The target is a bacterial acylphosphatase.

Target sequence: MQPHDENAPIEHRLVRVRGLVQGVGFRASCMRHARAHGIAGWVRNCRDGSVEALLQGSPQQLAQMCDWLRHGVPGARVEGLEQSVVHAPSLPLEGFDILPAA

Starting minibinder sequence: SEEQREVRRKMREFRKLSLEEKKERVRRAVRRLLKVVDEPDWGRFLRDALRSLGKEFDDESLDALFMYLLYLMVYYPEANQ

In silico complex, binder last:
Amino acid sequence: MQPHDENAPIEHRLVRVRGLVQGVGFRASCMRHARAHGIAGWVRNCRDGSVEALLQGSPQQLAQMCDWLRHGVPGARVEGLEQSVVHAPSLPLEGFDILPAA
Amino acid sequence: SEEQREVRRKMREFRKLSLEEKKERVRRAVRRLLKVVDEPDWGRFLRDALRSLGKEFDDESLDALFMYLLYLMVYYPEANQ
């Protein structure tokens, strides 16, 4: 297992998840999983029925997190997941939070 | 780091504010950031934050939002001018 803190940069990805993803415990599951794996950021519901998250971590951590978001949330049915790398500070965020709905 | 210490100090002060004072501080921070942010995804995040302030909030959600705004202000220091 390679630590992400050597020469690998911290990445930020904005992720949008679509499907049966609201009202099924998705945000709480996302927060718990992110915290357990050292991923910082936030998650929130969107008006269009999707869930959006900002993820901060190594490229490997974020790839694994997105894979889990596609398949691993109990009670959810993910029909699509879009992601983009965004520019943001290298300063490590502390924690993972649920933000107000957009 | 010095930036993290400053964010923690500002958060300690923020947590003491009333709900309405917190909303006003968040609104001000978002407006400052919108003047300088050039990344479309951050611009969308900031505009969504303004819209959400008209809705029901709890203190924890508002504290979290403000912390991420302070984090963005580290990246966009022009917002502090």

Every structure and every effect on binding described here is computed, not measured.

## Variant 1: positions 57 and 65

Should p.Phe57Pro and p.Leu65Arg be made in the binder, recognition of the target is predicted to deteriorate. Phe57, in a loop, rests against target Pro100, while Leu65 on helix 4 grazes target Leu99. The variant cannot be placed reliably on the target, so its contacts are unknown. Removing two nonpolar side chains from this patch is a plausible cause. The starting design remains the running best.

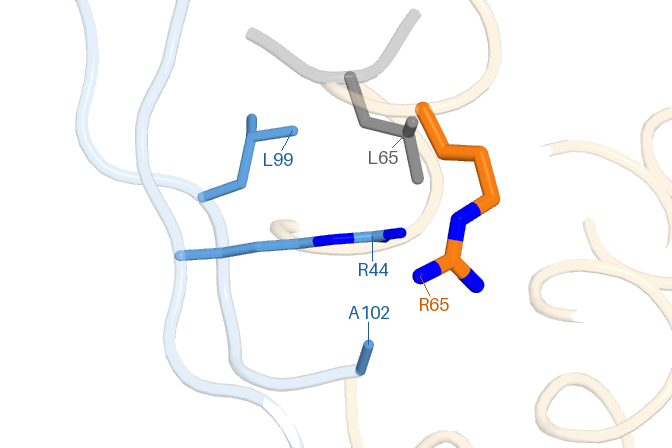
Binder p.Leu65Arg near target Arg44, Leu99 and Ala102, with the old side chain gray, the new one orange and target residues blue. Here and below, any dashes link polar atoms that lie close in one sampled model; the text counts only contacts that most of the models share.

## Variant 2: positions 8 and 39

Against the running best, the variant with p.Arg8Tyr and p.Glu39Gln roughly ties on predicted affinity. On helix 1, Tyr8 replaces a salt bridge to target Glu94 with a hydrogen bond and packing. In a loop, Gln39 gains a hydrogen bond to the backbone of target His87. These exchanges bring no evident net benefit, and neither mutation is kept.

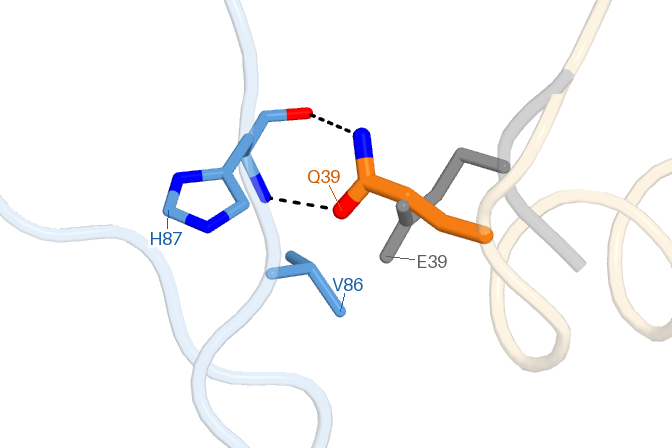
Binder p.Glu39Gln beside target Val86 and His87.

## Variant 3: positions 4 and 71

With the running best as the baseline, p.Gln4Arg and p.Tyr71Phe leave predicted affinity about level. Position 4 on helix 1 still touches target Leu91. On helix 4, Phe71 keeps target Leu91 and Leu93 and adds His12, Ala88 and Pro89, but binder Val74 loses target Leu91. Wider contact need not mean a better interface, and the pair is set aside.

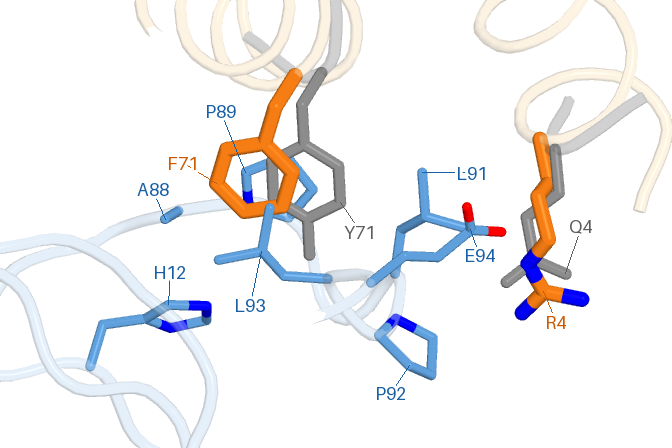
Binder p.Tyr71Phe and p.Gln4Arg with target residues including His12, Pro89, Leu91 and Leu93.

## Variant 4: positions 64 and 68

Should p.Ala64Gly and p.Tyr68Leu be made, modelled recognition will deteriorate. Both original residues lie on helix 4 against target Asp97. Tyr68 also meets target Gly41, Trp42 and Leu93, and hydrogen bonds to Asp97 and the Gly41 backbone. No dependable model of the new complex emerges. Leucine lacks tyrosine's ring and hydroxyl, which may explain the loss, although the mutations are not separated. Both are discarded.

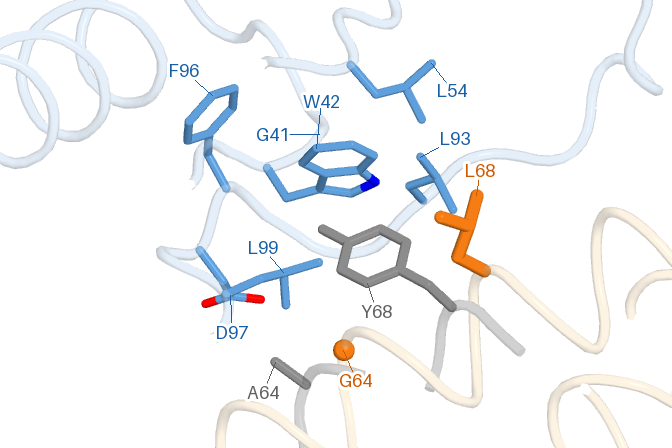
Binder p.Tyr68Leu and p.Ala64Gly near target Gly41, Trp42, Leu93 and Asp97.

## Variant 5: positions 41 and 67

Against the running best, the variant with p.Asp41Val and p.Met67Lys wins on predicted affinity by a wide margin. On helix 3, Val41 meets target Leu14 and Val86 as aspartate does, but without pressing a charge against nonpolar groups. On helix 4, Lys67 turns methionine's glancing contacts into a salt bridge with target Asp97 and a hydrogen bond to the target Glu94 backbone. Binder Tyr71 also gains a hydrogen bond to the target Pro92 backbone. Either mutation could drive the gain, and both enter the running best.

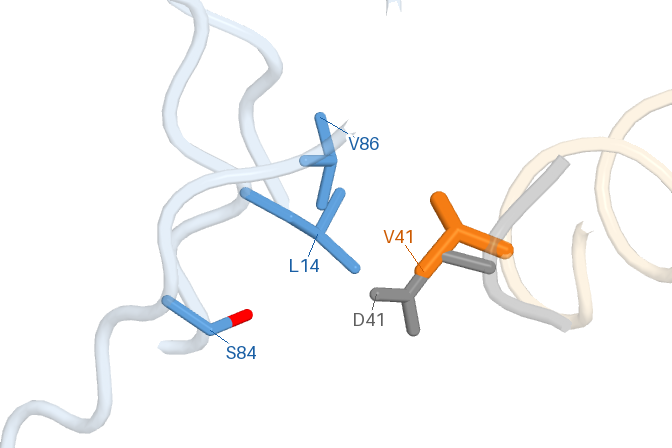
Binder p.Asp41Val beside target Leu14, Ser84 and Val86.

## Variant 6: positions 3 and 67

With the new running best as the baseline, p.Glu3Leu and p.Lys67Arg keep computed affinity about the same. Leu3 on helix 1 retains contact with target Leu91, and Arg67 reproduces lysine's bonds to target Glu94 and Asp97, although binder Tyr71 loses its hydrogen bond. Either positive side chain appears to serve at position 67. The running best keeps Glu3 and Lys67.

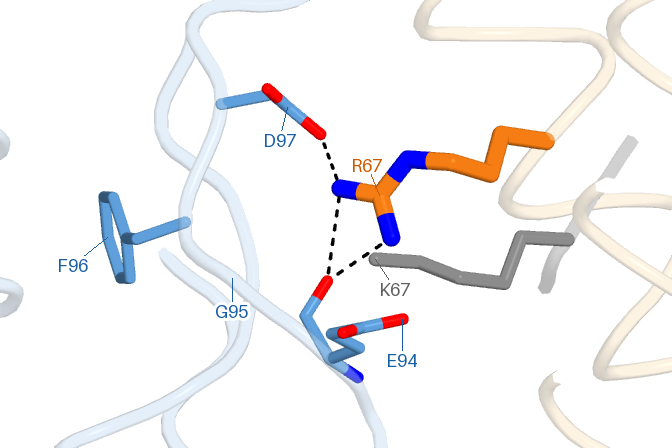
Binder p.Lys67Arg alongside target Glu94 to Asp97.

## Variant 7: positions 8 and 45

Should p.Arg8Gln and p.Phe45Glu be made, recognition is expected to deteriorate sharply. Gln8 hydrogen bonds to target Glu94. On helix 3, Phe45 lies against target Trp42 and Leu99; glutamate loses the leucine and forms a salt bridge with target Arg44, but also approaches target Glu52. Lost nonpolar packing and repulsion between the acids probably outweigh the new bonds. The pair is dropped.

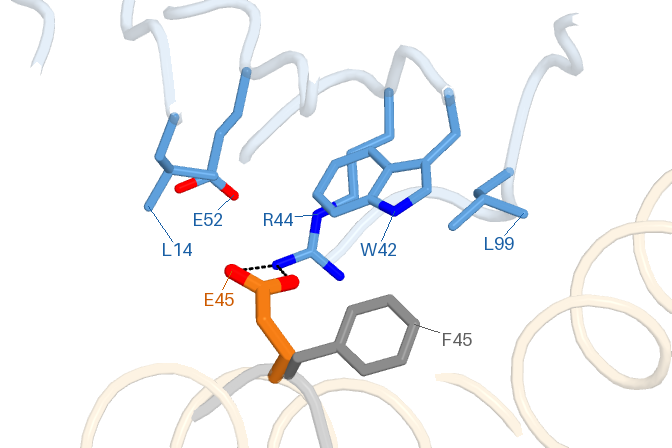
Binder p.Phe45Glu among target Trp42, Arg44, Glu52 and Leu99.

## Variant 8: positions 42 and 45

Against the running best, the variant with p.Trp42Tyr and p.Phe45Tyr loses on predicted affinity. On binder helix 3, Tyr42 preserves a hydrogen bond to the target His87 backbone but gives up tryptophan's packing against target Leu54 and Ala88. Tyr45 hydrogen bonds to target Glu52 yet leaves target Leu99. Again, a polar bond seems poor compensation for nonpolar contact, and neither mutation is retained.

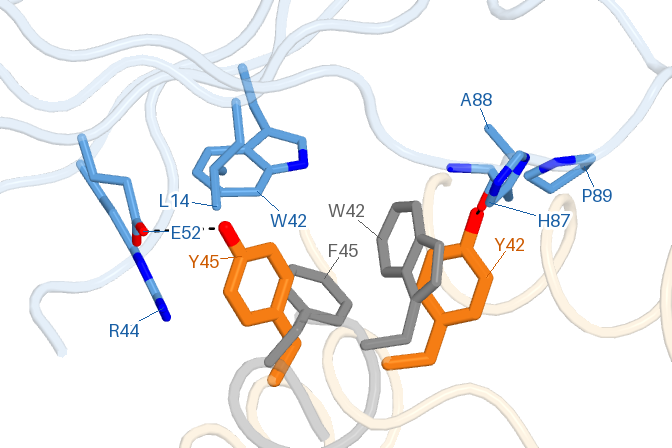
Binder p.Trp42Tyr and p.Phe45Tyr near target Trp42, Glu52, His87 and Ala88.

## Variant 9: positions 62 and 64

With the running best as the baseline, p.Leu62Ile and p.Ala64Asn greatly raise predicted affinity. On helix 4, Asn64 stays against target Asp97 and adds a hydrogen bond to the target Ile98 backbone. Position 62 has no persistent target contact before or after, so any effect is presumably indirect. Binder Leu65 replaces Phe57 against target Pro100, suggesting that the helix settles differently. Both mutations are carried forward.

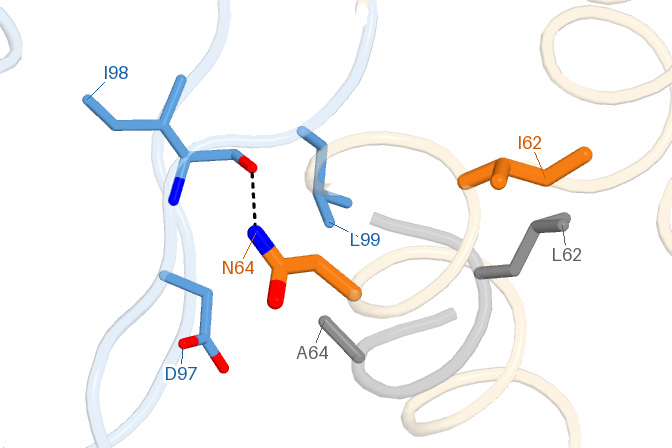
Binder p.Ala64Asn and p.Leu62Ile with target Asp97, Ile98 and Leu99.

## Variant 10: positions 39 and 64

Should p.Glu39His and p.Asn64Gly be made, modelled recognition will improve. His39, like glutamate, only brushes target His87. Gly64 gives up the hydrogen bond to target Ile98, which therefore appears dispensable. Meanwhile, binder Phe57 regains target Pro100 and binder Ser61 reaches target Leu99. Glycine may allow a closer approach, although the loop's lost negative charge could also matter. Both mutations join the running best, and tolerance of Gly64 casts further suspicion on p.Tyr68Leu in variant 4.

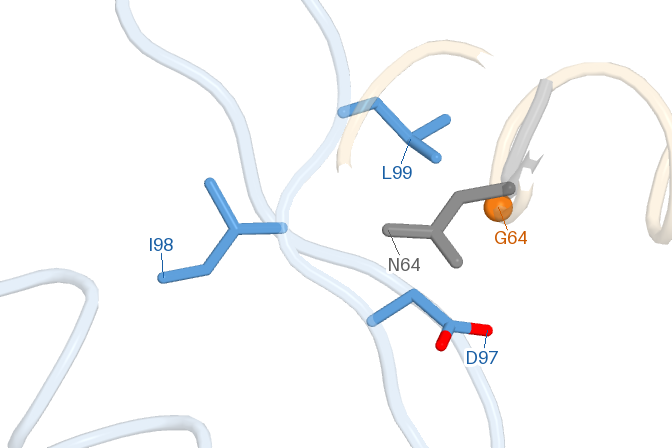
Binder p.Asn64Gly beside target Asp97, Ile98 and Leu99.

## Variant 11: positions 48 and 71

Against the running best, the variant with p.Asp48Leu and p.Tyr71Ile loses heavily on computed affinity. On helix 3, Leu48 still touches target Arg44 and Ala102 but cannot form aspartate's salt bridge to that arginine. Ile71 keeps target Leu91 and Leu93 and adds Pro89, while binder Val74 loses target Leu91. The broken bridge is a tempting explanation, but either mutation could be responsible. Neither is kept.

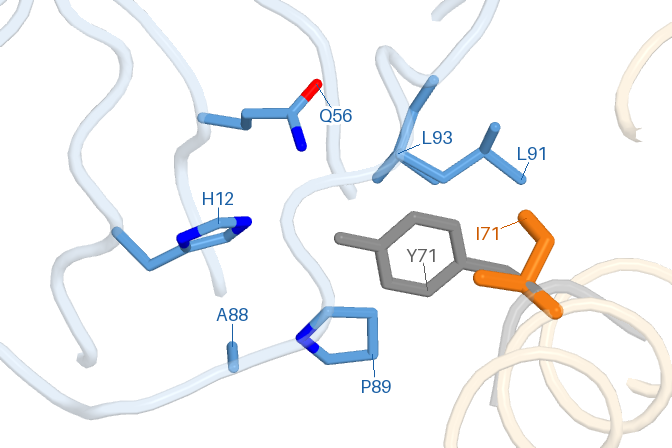
Binder p.Tyr71Ile near target Pro89, Leu91 and Leu93.

## Variant 12: positions 41 and 48

With the running best as the baseline, p.Val41Met and p.Asp48Phe greatly lower predicted affinity. Met41 keeps target Leu14 and reaches Val86. Phe48 preserves packing but forfeits the salt bridge to target Arg44, and the binder's own Arg44 loses its bridge to target Glu52. Disruption of these neighboring charge pairs is a likely cost, and the running best stands.

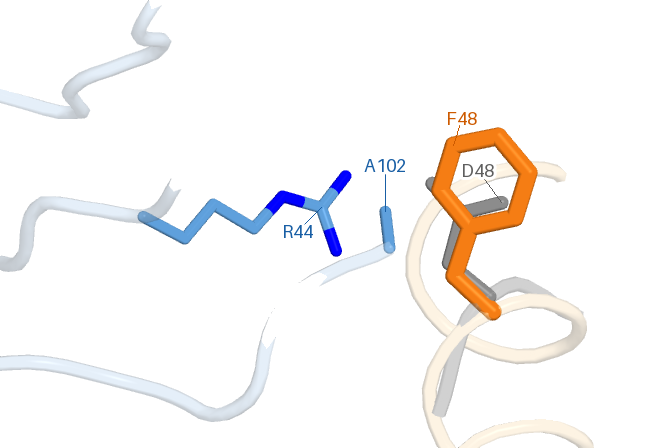
Binder p.Asp48Phe beside target Arg44 and Ala102.

## Variant 13: positions 45 and 75

Should p.Phe45Tyr and p.Tyr75Ser be made, recognition is predicted to deteriorate. This time Tyr45 retains target Trp42 and Leu99. On helix 4, Ser75 keeps target Pro89 and hydrogen bonds to target Ser90, but loses Ala88. The missing ring at position 75 may matter, as may the added hydroxyl at position 45, which also features in variant 8. Both mutations are rejected.

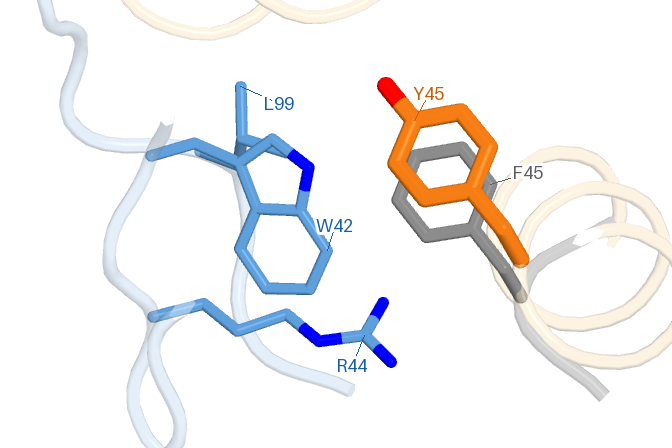
Binder p.Phe45Tyr with target Trp42, Arg44 and Leu99.

## Variant 14: positions 44 and 65

Against the running best, the variant with p.Arg44Asp and p.Leu65Pro loses badly on predicted affinity. On helix 3, Asp44 sheds arginine's proximity to the positive target Arg16 and Arg44, but also its salt bridge to target Glu52, leaving no lasting contact. Pro65 touches target Leu99 as well as Pro100, yet proline lacks a backbone amide hydrogen and may distort helix 4. Neither mutation goes forward.

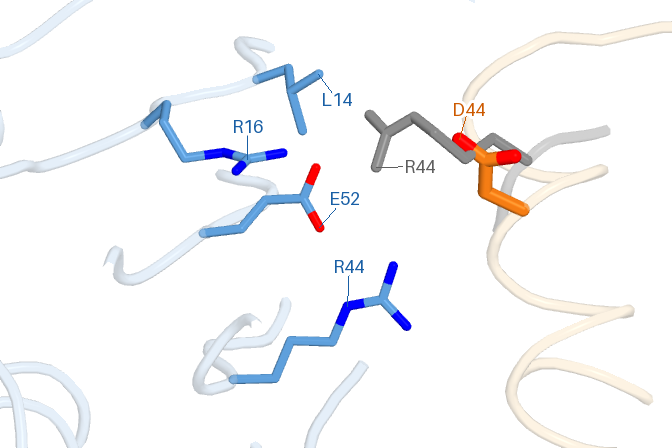
Binder p.Arg44Asp near target Arg16, Arg44 and Glu52.

## Variant 15: positions 8 and 61

With the running best as the baseline, p.Arg8Ala and p.Ser61Arg lower modelled affinity. Ala8 loses arginine's packing and salt bridge with target Glu94. On helix 4, Arg61 adds target Ile98 to the existing Leu99 and Pro100 contacts, but carries its charge close to target Arg27. Lost attraction and new repulsion may both contribute, and the pair is discarded.

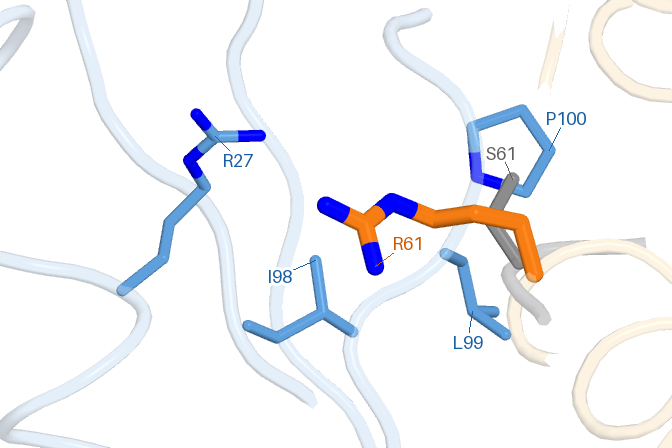
Binder p.Ser61Arg with target Arg27, Ile98, Leu99 and Pro100.

## Variant 16: positions 52 and 55

Should p.Ser52Leu and p.Lys55Arg be made, recognition is expected to deteriorate severely. Loop residue 55 remains a positive charge near target Arg47. On helix 3, Leu52 presses against target Ala101, which serine only skims, and binder Asp48 loses its packing against target Arg44 and Ala102. The bulkier leucine may disturb the fit around the target's C terminus. The running best is unchanged.

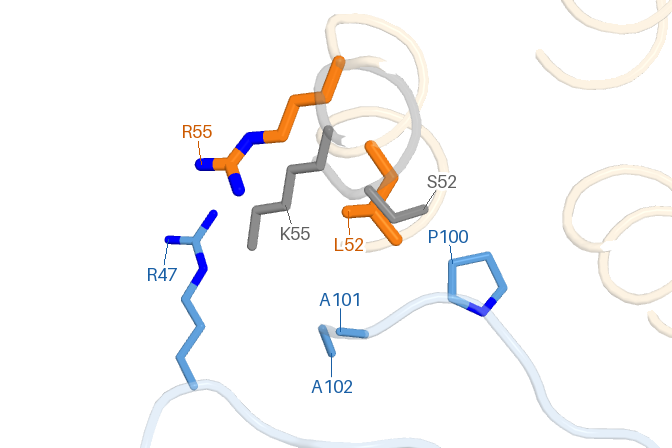
Binder p.Lys55Arg and p.Ser52Leu near target Arg47 and Pro100 to Ala102.

## Variant 17: positions 48 and 65

Against the running best, the variant with p.Asp48Glu and p.Leu65Tyr loses on predicted affinity by a wide margin. Glu48 keeps the salt bridge to target Arg44 but no longer nestles against it or target Ala102. Tyr65 meets target Leu99 instead of Pro100. Preserving the charge pair is thus insufficient here, perhaps because one or both larger side chains spoil the fit. Neither is adopted.

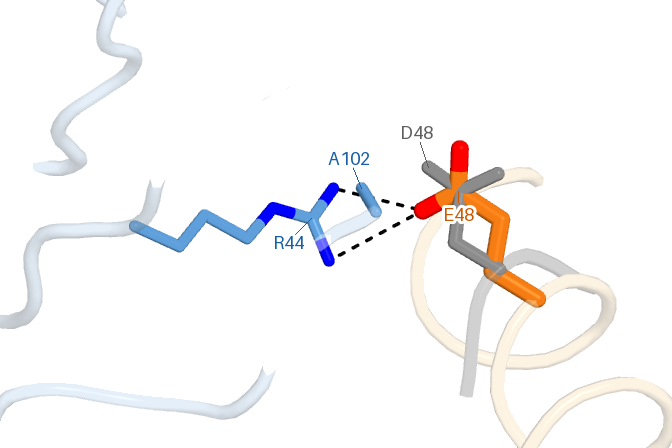
Binder p.Asp48Glu beside target Arg44 and Ala102.

## Variant 18: positions 55 and 71

With the running best as the baseline, p.Lys55Arg and p.Tyr71Gly leave computed affinity about level. Arg55 stays near target Arg47, and its apparent tolerance points toward p.Ser52Leu as the liability in variant 16. Gly71 nearly abandons target Leu91 and Leu93, but its neighbors may compensate: binder Tyr68 reaches target Leu91, while binder Glu3 and Gln4 pack against target Pro92 instead. The pair is not carried forward.

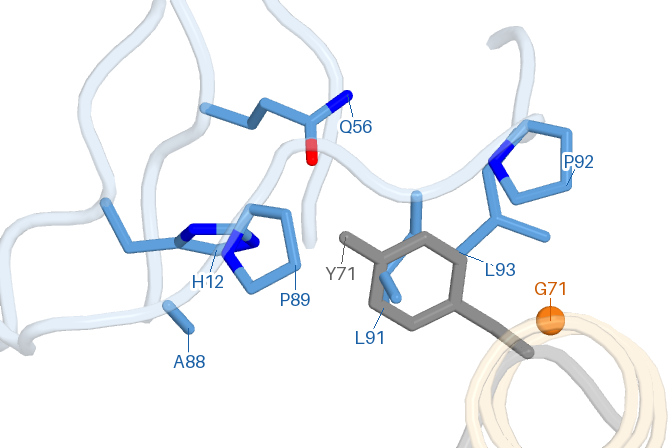
Binder p.Tyr71Gly near target Leu91, Pro92 and Leu93.

## Variant 19: positions 1 and 71

Should p.Ser1Thr and p.Tyr71Ile be made, modelled recognition will deteriorate sharply. At the binder's N terminus, Thr1 loses only a faint contact with target Leu91. Ile71 retains target Leu91 and Leu93, while binder Tyr68 leaves target Leu54 and bonds to the target Gly41 backbone, as in variant 11. The contacts do not readily explain so large a loss. Ile71 is the shared suspect; since phenylalanine and glycine appear tolerated, its branching near the backbone may be the problem. Neither mutation is kept.

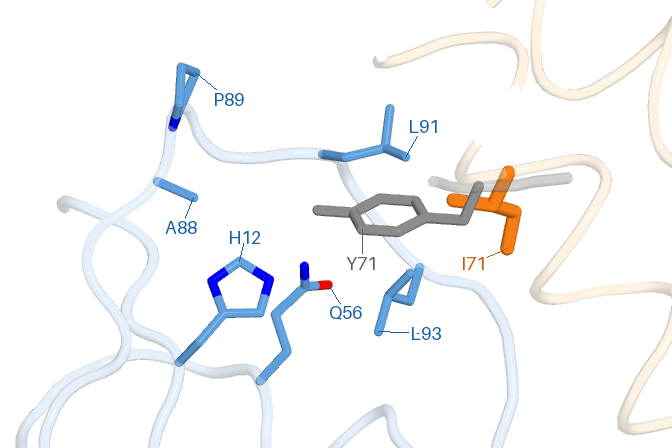
Binder p.Tyr71Ile among target His12, Pro89, Leu91 and Leu93.

## What the predictions favor

The best design overall is variant 10, with predicted binding far better than that of the starting design. It carries p.Glu39His, p.Asp41Val, p.Leu62Ile, p.Ala64Gly and p.Met67Lys.

Final sequence: SEEQREVRRKMREFRKLSLEEKKERVRRAVRRLLKVVDHPVWGRFLRDALRSLGKEFDDESIDGLFKYLLYLMVYYPEANQ

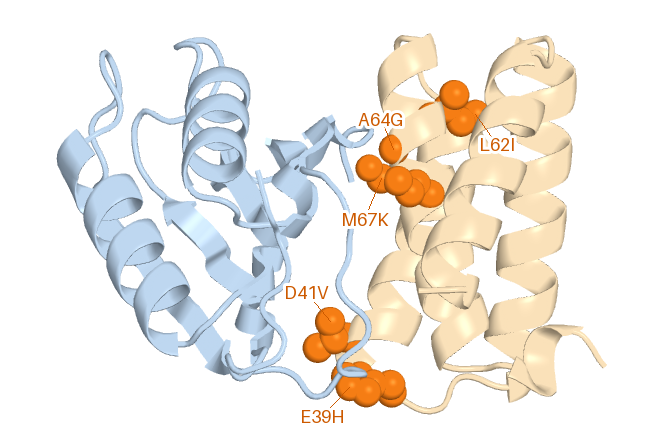
The final complex, with the target pale blue, the binder pale orange and side chains that differ from the start shown as orange spheres.

The predictions favor an interface carried by binder helices 3 and 4, although paired mutations make each residue's role an inference. Its nonpolar contacts place binder Val41 on target Leu14, binder Trp42 on target Leu54, Val86 and Ala88, and binder Phe45 on target Trp42 and Leu99. Aromatic rings also appear preferable at binder position 68, against target Trp42, Leu54 and Leu93, and at position 75, against target Ala88 and Pro89.

Around these contacts, the models favor complementary charges: binder Asp48 with target Arg44, binder Arg44 with target Glu52, and lysine or arginine at binder position 67 with target Asp97. Binder position 8 seems best filled by a side chain able to bond with target Glu94. Near the target's C-terminal stretch, the favored binder keeps Ser52, Ser61 and Gly64 small and Phe57 and Leu65 nonpolar.

The predictions argue against polar groups at binder position 45, replacement of Asp48, bulk at positions 52 and 61, proline, arginine or tyrosine at 65, and isoleucine at 71. An added hydrogen bond is not expected to repay the loss of well-placed aromatic packing.